# Side-chain swaps in a minibinder for a Nitrospira growth inhibitor

The target is a growth inhibitor protein from Nitrospira, or possibly one domain of it. Its binding site spans strands and nearby loops, where leucines lie among positively charged lysines and arginines.

Target sequence: MTGYDFGDVVLVPFPFTDQSAVKRRPAVVVSSPAYHQARPDLLIMAVTSRQPSPLSVGEVQVQDWQEAGLLKPSVLKPILTTIDPGLVLKKLGRLTATDQAALRQALRTMLG

Starting binder, 72 residues: EPVYDRMVPRVVGPNENGKWEVIIADYDDNYYIFEFDTEEEAERFAKAFDRLRKEHPEIKDVYEIRDLVYAQ

All structures here are predicted, and every change in binding is a computational model's judgment of them, with nothing measured.

Residues belong to the binder unless marked as the target's. At the start, Y31 in strand 3 pairs its backbone with target R24 and rests against target L11, P26, L71 and L92. R10, I23 and A25 also meet target L71, while E21, D28 and D29 form salt bridges nearby. Each design is compared with the incumbent, the best so far, and its swaps are kept only if it ranks better.

Design 1. I24K with Y32R is expected to give a weaker binder. Position 24 in strand 2 only grazes target L71 with either side chain. In strand 3, a tyrosine with no steady contact becomes an arginine close to target R24, and D28 loses its salt bridge to target R25. Repulsion between like charges is a plausible cause.

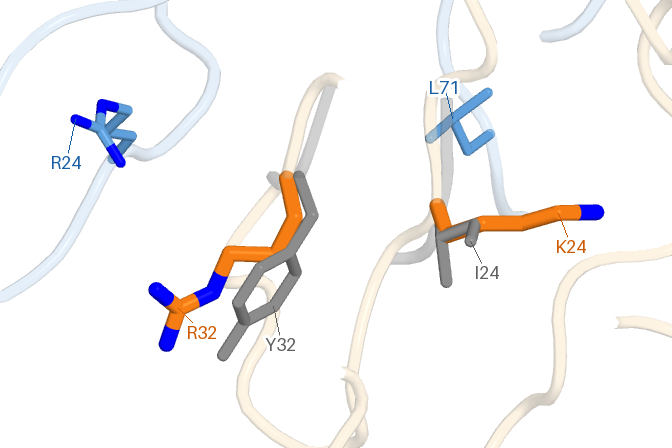
I24K and Y32R near target R24 and L71, with old side chains in gray, new ones in orange and target residues in blue. The close-ups each come from a single predicted structure, whose polar contacts are dashed; a bond that most other predictions lack is treated as absent in the text.

Design 2. R10Y and E21W together rank worse. They remove the strand 1 arginine lying against target L71 and the strand 2 glutamate paired with target K90. The new complex cannot be placed reliably, so what the aromatic replacements touch is unknown.

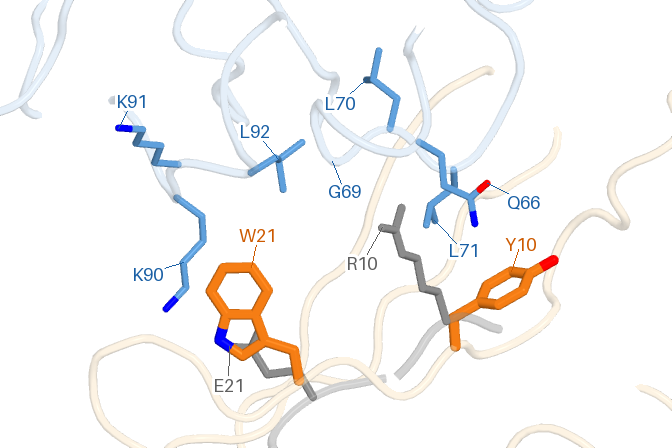
R10Y and E21W, with target residues including Q66, L71 and K90.

Design 3. With D28N and D29E, the modelled interaction gets weaker. In the loop before strand 3, N28 keeps a backbone hydrogen bond to target R25 but loses the salt bridges to target K23 and R25. The longer E29 bonds to target T48, giving up the aspartate's links to target S49 and K72. Either lost charge or altered reach could be responsible.

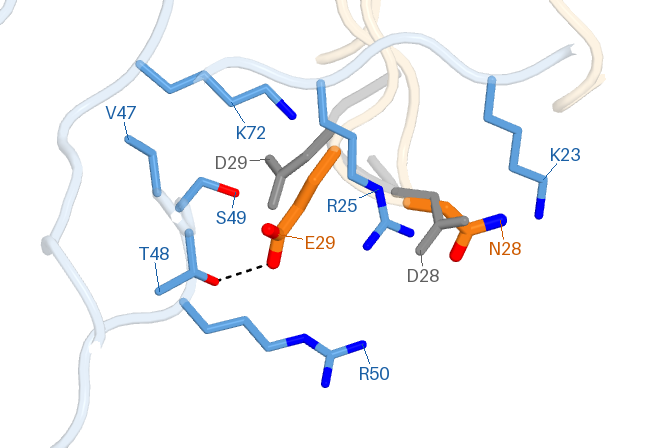
D28N and D29E among target K23, R25, T48, S49 and K72.

Design 4. A25L plus D29A is strongly disfavored by the calculation. The small A25 in strand 2 sits against target L71 and K72, where leucine may not fit, and alanine at 29 cannot supply the aspartate's polar side-chain contacts. Both explanations are tentative because the predicted placement is uncertain.

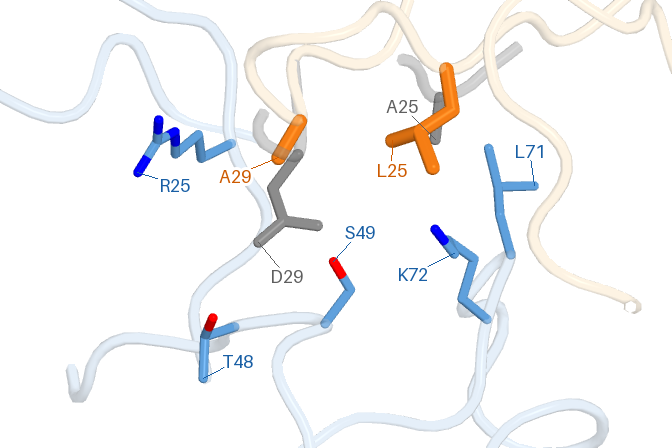
A25L and D29A with target R25, T48, S49, L71 and K72.

Design 5. V3I and P9A rank far better, and this design becomes the incumbent. In the N-terminal loop, V3 has no steady contact, whereas the larger I3 reaches target P73. Position 9 in strand 1 has no stable partner before or after, yet its neighbor V8 now meets target L71 and K72, and R6 gains a backbone hydrogen bond to target K72. D29 loses its salt bridge to that lysine. Removing proline may let the strand settle closer, although the swaps' effects cannot be separated here.

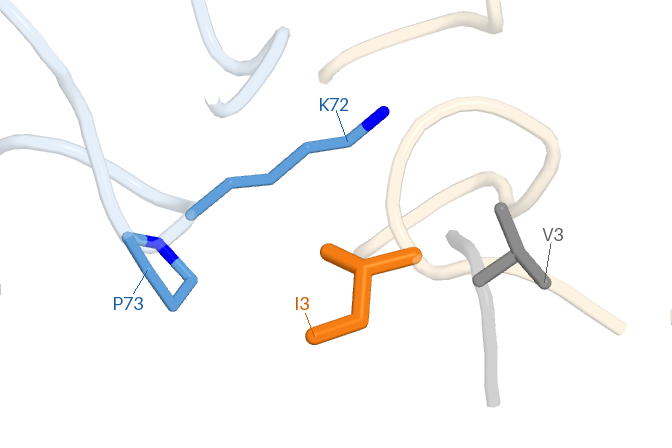
V3I beside target K72 and P73, with the old binder laid onto the new pose.

Design 6. I3V with D5N leaves the ranking about the same. The restored valine touches target P73, as isoleucine does, and also engages target K72. Loop position 5 only brushes target R50 either way. This hints that the previous gain owes more to A9 than to I3.

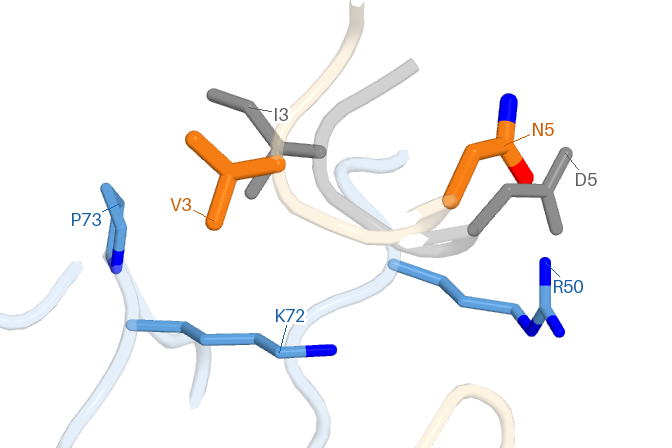
I3V and D5N near target R50, K72 and P73.

Design 7. Y27R and I33K make the modelled interaction much weaker. Loop position 27 stays at the fringe of target R50 and K72. In strand 3, I33 lies against target L11 and K90, while K33 scarcely reaches the latter. D28's salt bridge and N30's hydrogen bond to target R25 also disappear, though D29 regains its bridge to target K72. Lost hydrophobic contact and added positive charge probably both hurt.

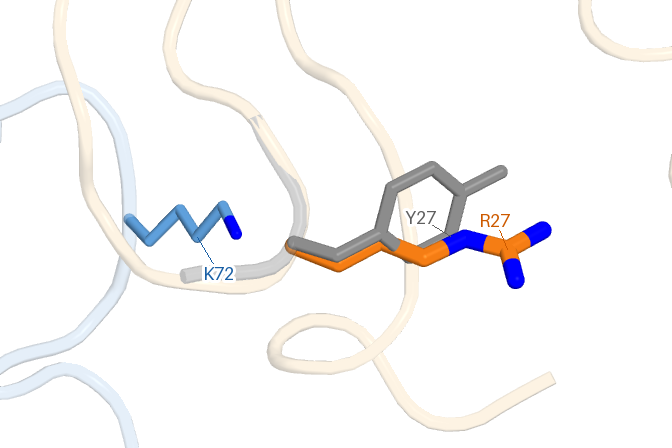
Y27R beside target K72.

Design 8. The design carrying D29S and I33Y ranks far worse. Serine keeps the hydrogen bonding to target S49 but lacks the incumbent aspartate's charge and its bond to target T48. Tyrosine touches target L11 and K90 as isoleucine does. Elsewhere, R10 loses its hydrogen bonds to the backbone of target Q66 and L70, which suggests a shift in how the binder sits.

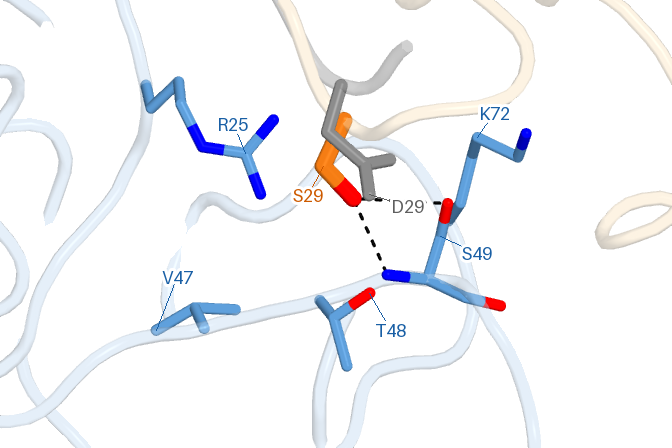
D29S with target R25, V47, T48, S49 and K72.

Design 9. V8L combined with I33V is disfavored by the calculation. L8 keeps contact with target K72 but leaves target L71, and the shorter V33 hardly reaches target L11 and K90. At target K72, R6's backbone bond goes and D29's salt bridge returns. Even conservative swaps appear able to loosen the hydrophobic fit.

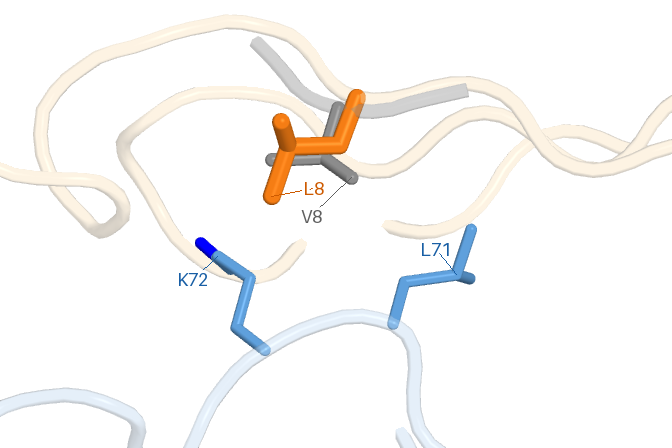
V8L next to target L71 and K72.

Design 10. With R10Y and D26Y, the design is expected to be a much weaker binder. Y10 still lies against target L71, but it does not reproduce arginine's hydrogen bonds to the backbone of target Q66 and L70, a likely cost. Position 26 in strand 2 keeps its backbone bond to target K72. Nearby contacts rearrange, with R6 losing its backbone bond and D28's moving from target R25 to target K72.

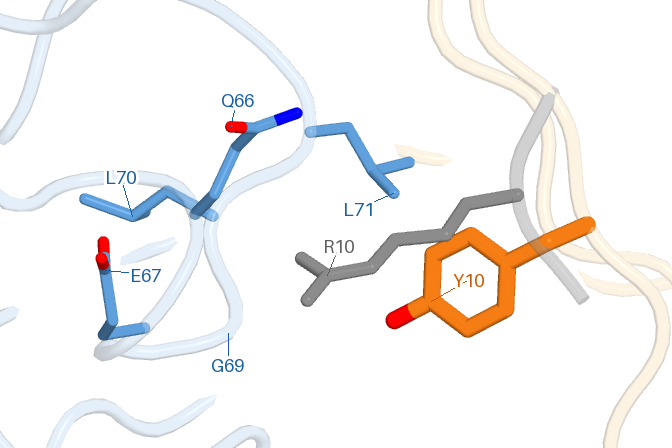
R10Y with target Q66, E67, G69, L70 and L71.

Design 11. I24V and D28E leave the modelled interaction essentially unchanged. Position 24 remains marginal to target L71. E28 keeps the backbone bond to target R25 and moves its salt bridge from there to target K23, apparently an even trade.

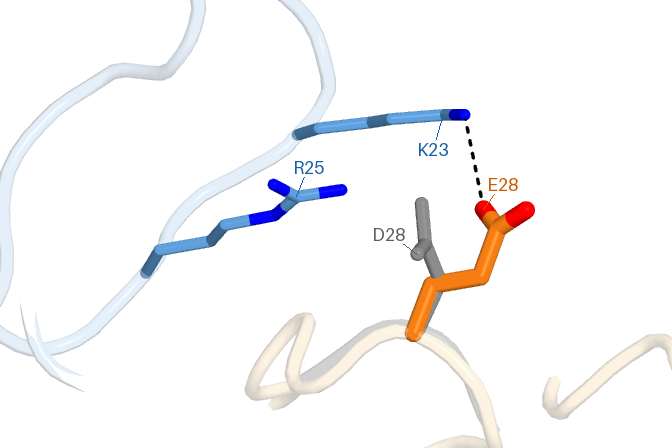
D28E beside target K23 and R25.

Design 12. Y31F paired with I33V ranks worse. Phenylalanine preserves the ring contacts and backbone pairing, but without the hydroxyl it loses the hydrogen bond to the backbone of target L71. V33 again falls short of a close fit with target L11 and K90, so the cost cannot be assigned to the hydroxyl alone.

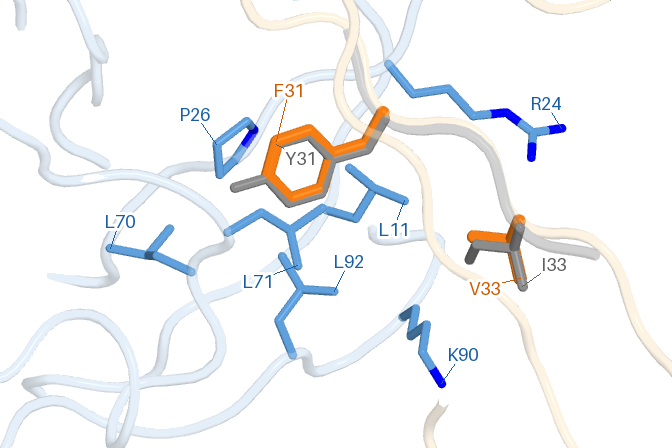
Y31F and I33V among target L11, R24, P26, L71, K90 and L92.

Design 13. The modelled interaction gets weaker with D5K and D26L. K5 loses the aspartate's faint contact with target R50, perhaps through repulsion, while L26 retains the backbone bond to target K72. R6 rearranges its contacts, I3 leaves target P73 and V8 leaves target L71. The penalty may therefore be indirect, arising from a displaced N-terminal segment.

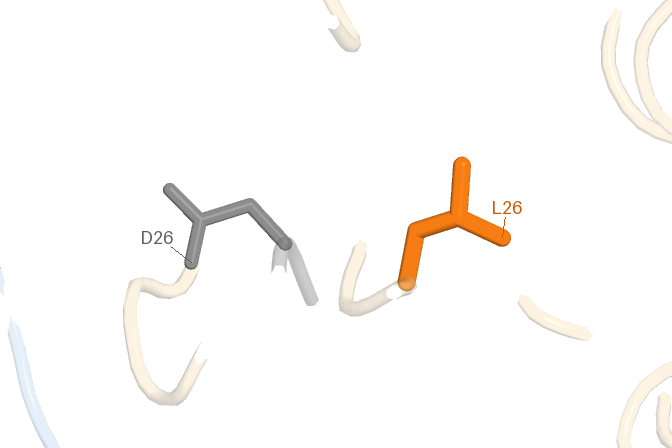
D26L, with no target residue close enough to be drawn.

Design 14. R6K and R10H are disfavored by the calculation. K6 keeps the backbone bond to target K72, which needs no particular side chain. H10 touches target L71 but, like tyrosine earlier, misses the backbone of target Q66 and L70. Arginine's length and hydrogen-bond donors seem well suited to that spot.

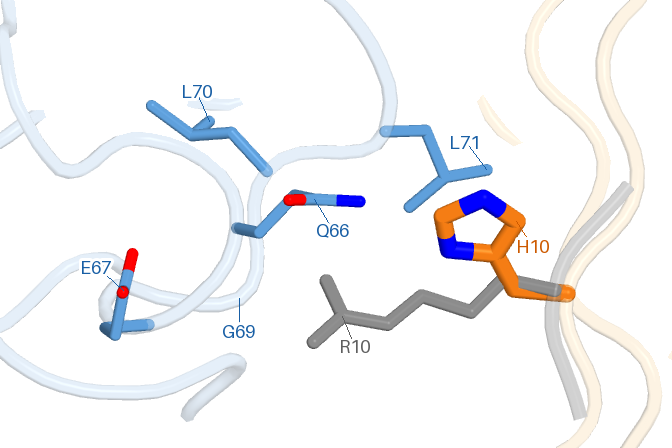
R10H with target Q66, E67, G69, L70 and L71.

Design 15. I3P with I24V ranks about level with the incumbent. Proline gives up the contact with target P73, and position 24 still only skims target L71. The contact made by I3 thus looks dispensable.

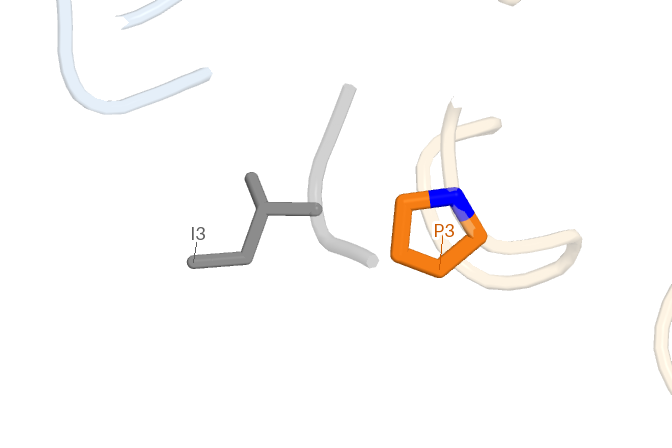
I3P, with the old binder laid onto the new pose and no target residue near enough to draw.

Design 16. Y4F and Y31Q are expected to yield a far weaker binder. F4 settles against target S49, which the loop's tyrosine only brushes. Q31 keeps the backbone pairing and still touches target L11 and L71, but loses target P26 and L92 and the hydrogen bond to the backbone of target L71. A flexible amide probably covers this nonpolar patch less well than a ring, consistent with the milder outcome of the design containing F31.

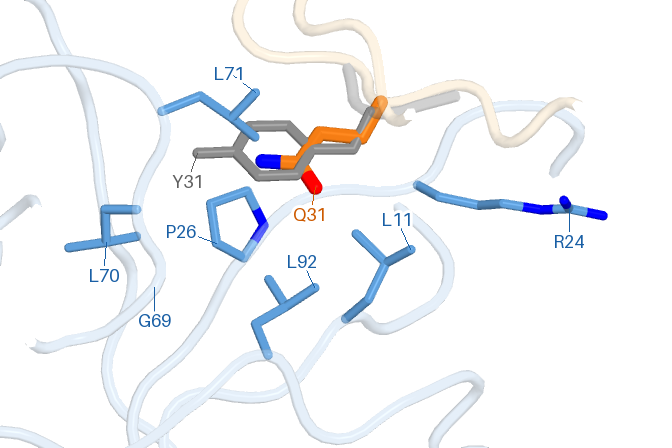
Y31Q among target L11, R24, P26, L71 and L92.

Design 17. Y4W plus N30M ranks worse. W4 spreads across target S49, R50 and Q51, making firmer contact than tyrosine. In strand 3, M30 touches target F14, K23 and R25 but loses asparagine's hydrogen bond to that arginine, and D28's salt bridge to it also goes. The added bulk may not repay the lost polar contacts.

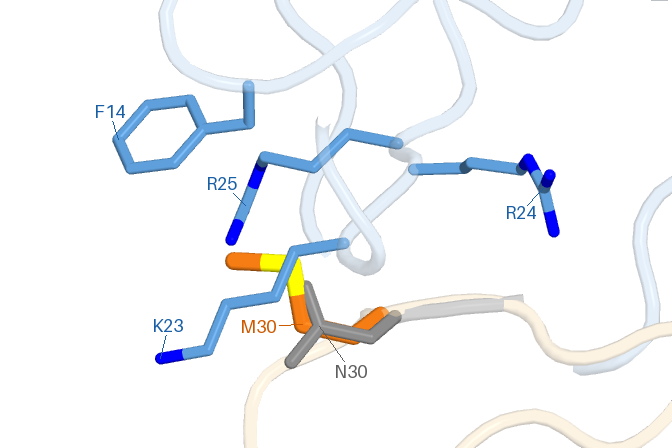
N30M near target F14, K23, R24 and R25.

Design 18. I23Y and D29N are neither favored nor disfavored by the calculation. In strand 2, I23 touches only target L71, while Y23 extends to target K90 and L92. N29 stays against target S49 but loses the aspartate's hydrogen bonds, and D28 loses its salt bridge. A gain at 23 may be cancelling a loss at 29.

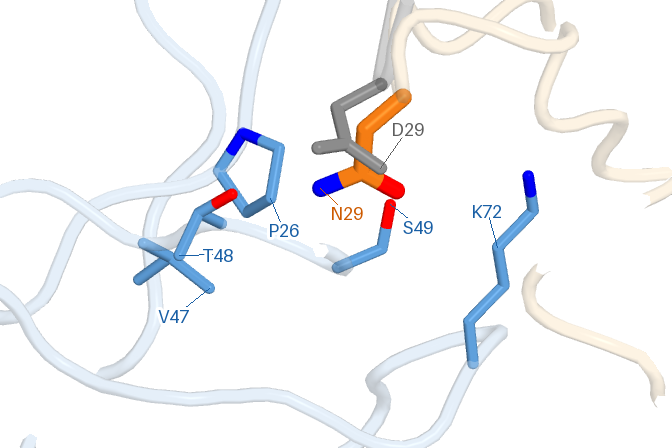
D29N with target P26, V47, T48, S49 and K72.

Design 19. With I23W and D28W, the design is expected to be a stronger binder and becomes the incumbent. W23 keeps the contact with target L71 and adds target G69, K90 and L92. W28 merely grazes target R25, giving up the aspartate's salt bridge and backbone bond. Elsewhere, I3 moves from target P73 to target R50, and Y4 and A25 close on target K72, while R6's backbone bond and D29's bond to target T48 are lost. The broad ring at 23 is the likelier source of the gain, though neither swap is tested alone.

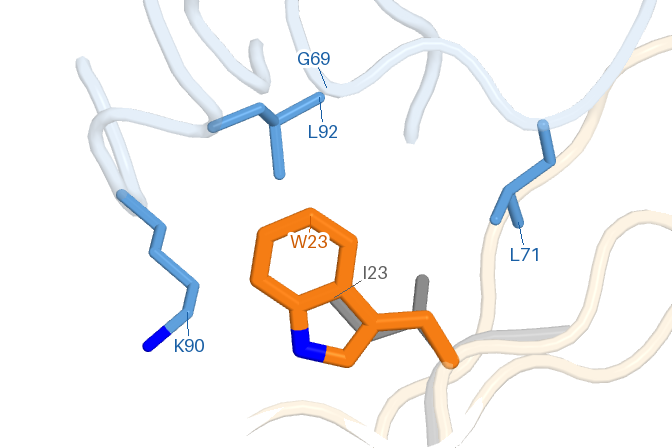
I23W with target G69, L71, K90 and L92.

Design 19 is the best overall. It carries V3I, P9A, I23W and D28W, ranks far better than the start and has a confidently predicted interface.

Final binder: EPIYDRMVARVVGPNENGKWEVWIADYWDNYYIFEFDTEEEAERFAKAFDRLRKEHPEIKDVYEIRDLVYAQ

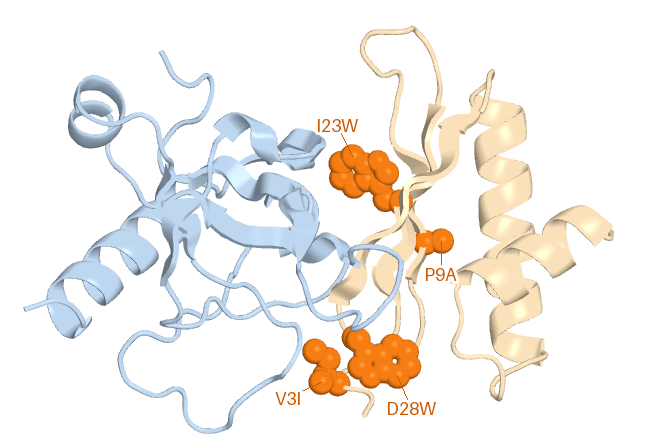
The whole final complex, with the target in pale blue, the binder in pale orange and side chains that differ from the start as orange spheres.

The predictions favor a binder that covers target L71 and the neighboring patch of target L11, P26 and L92. Because the swaps come in pairs, the preferences at single positions are inferences. They point to tyrosine at 31, with its backbone paired to target R24, a large aromatic at 23 and isoleucine at 33. Compact side chains at 8 and 25 complete the cover, apparently helped by alanine in place of proline at 9.

Around this core, the predictions favor well-placed polar groups: arginine at 10 for the backbone of target Q66 and L70, glutamate at 21 for target K90, aspartate at 29 for target S49 and K72, and asparagine at 30 for target R25. Positions 3 and 28 tolerate varied side chains, and 24 accepts valine. The calculation tends to disfavor designs that add positive charge near this basic surface, put a bulky side chain at 26, remove the ring at 31, or give up the hydrogen bonds at 10, 29 or 30.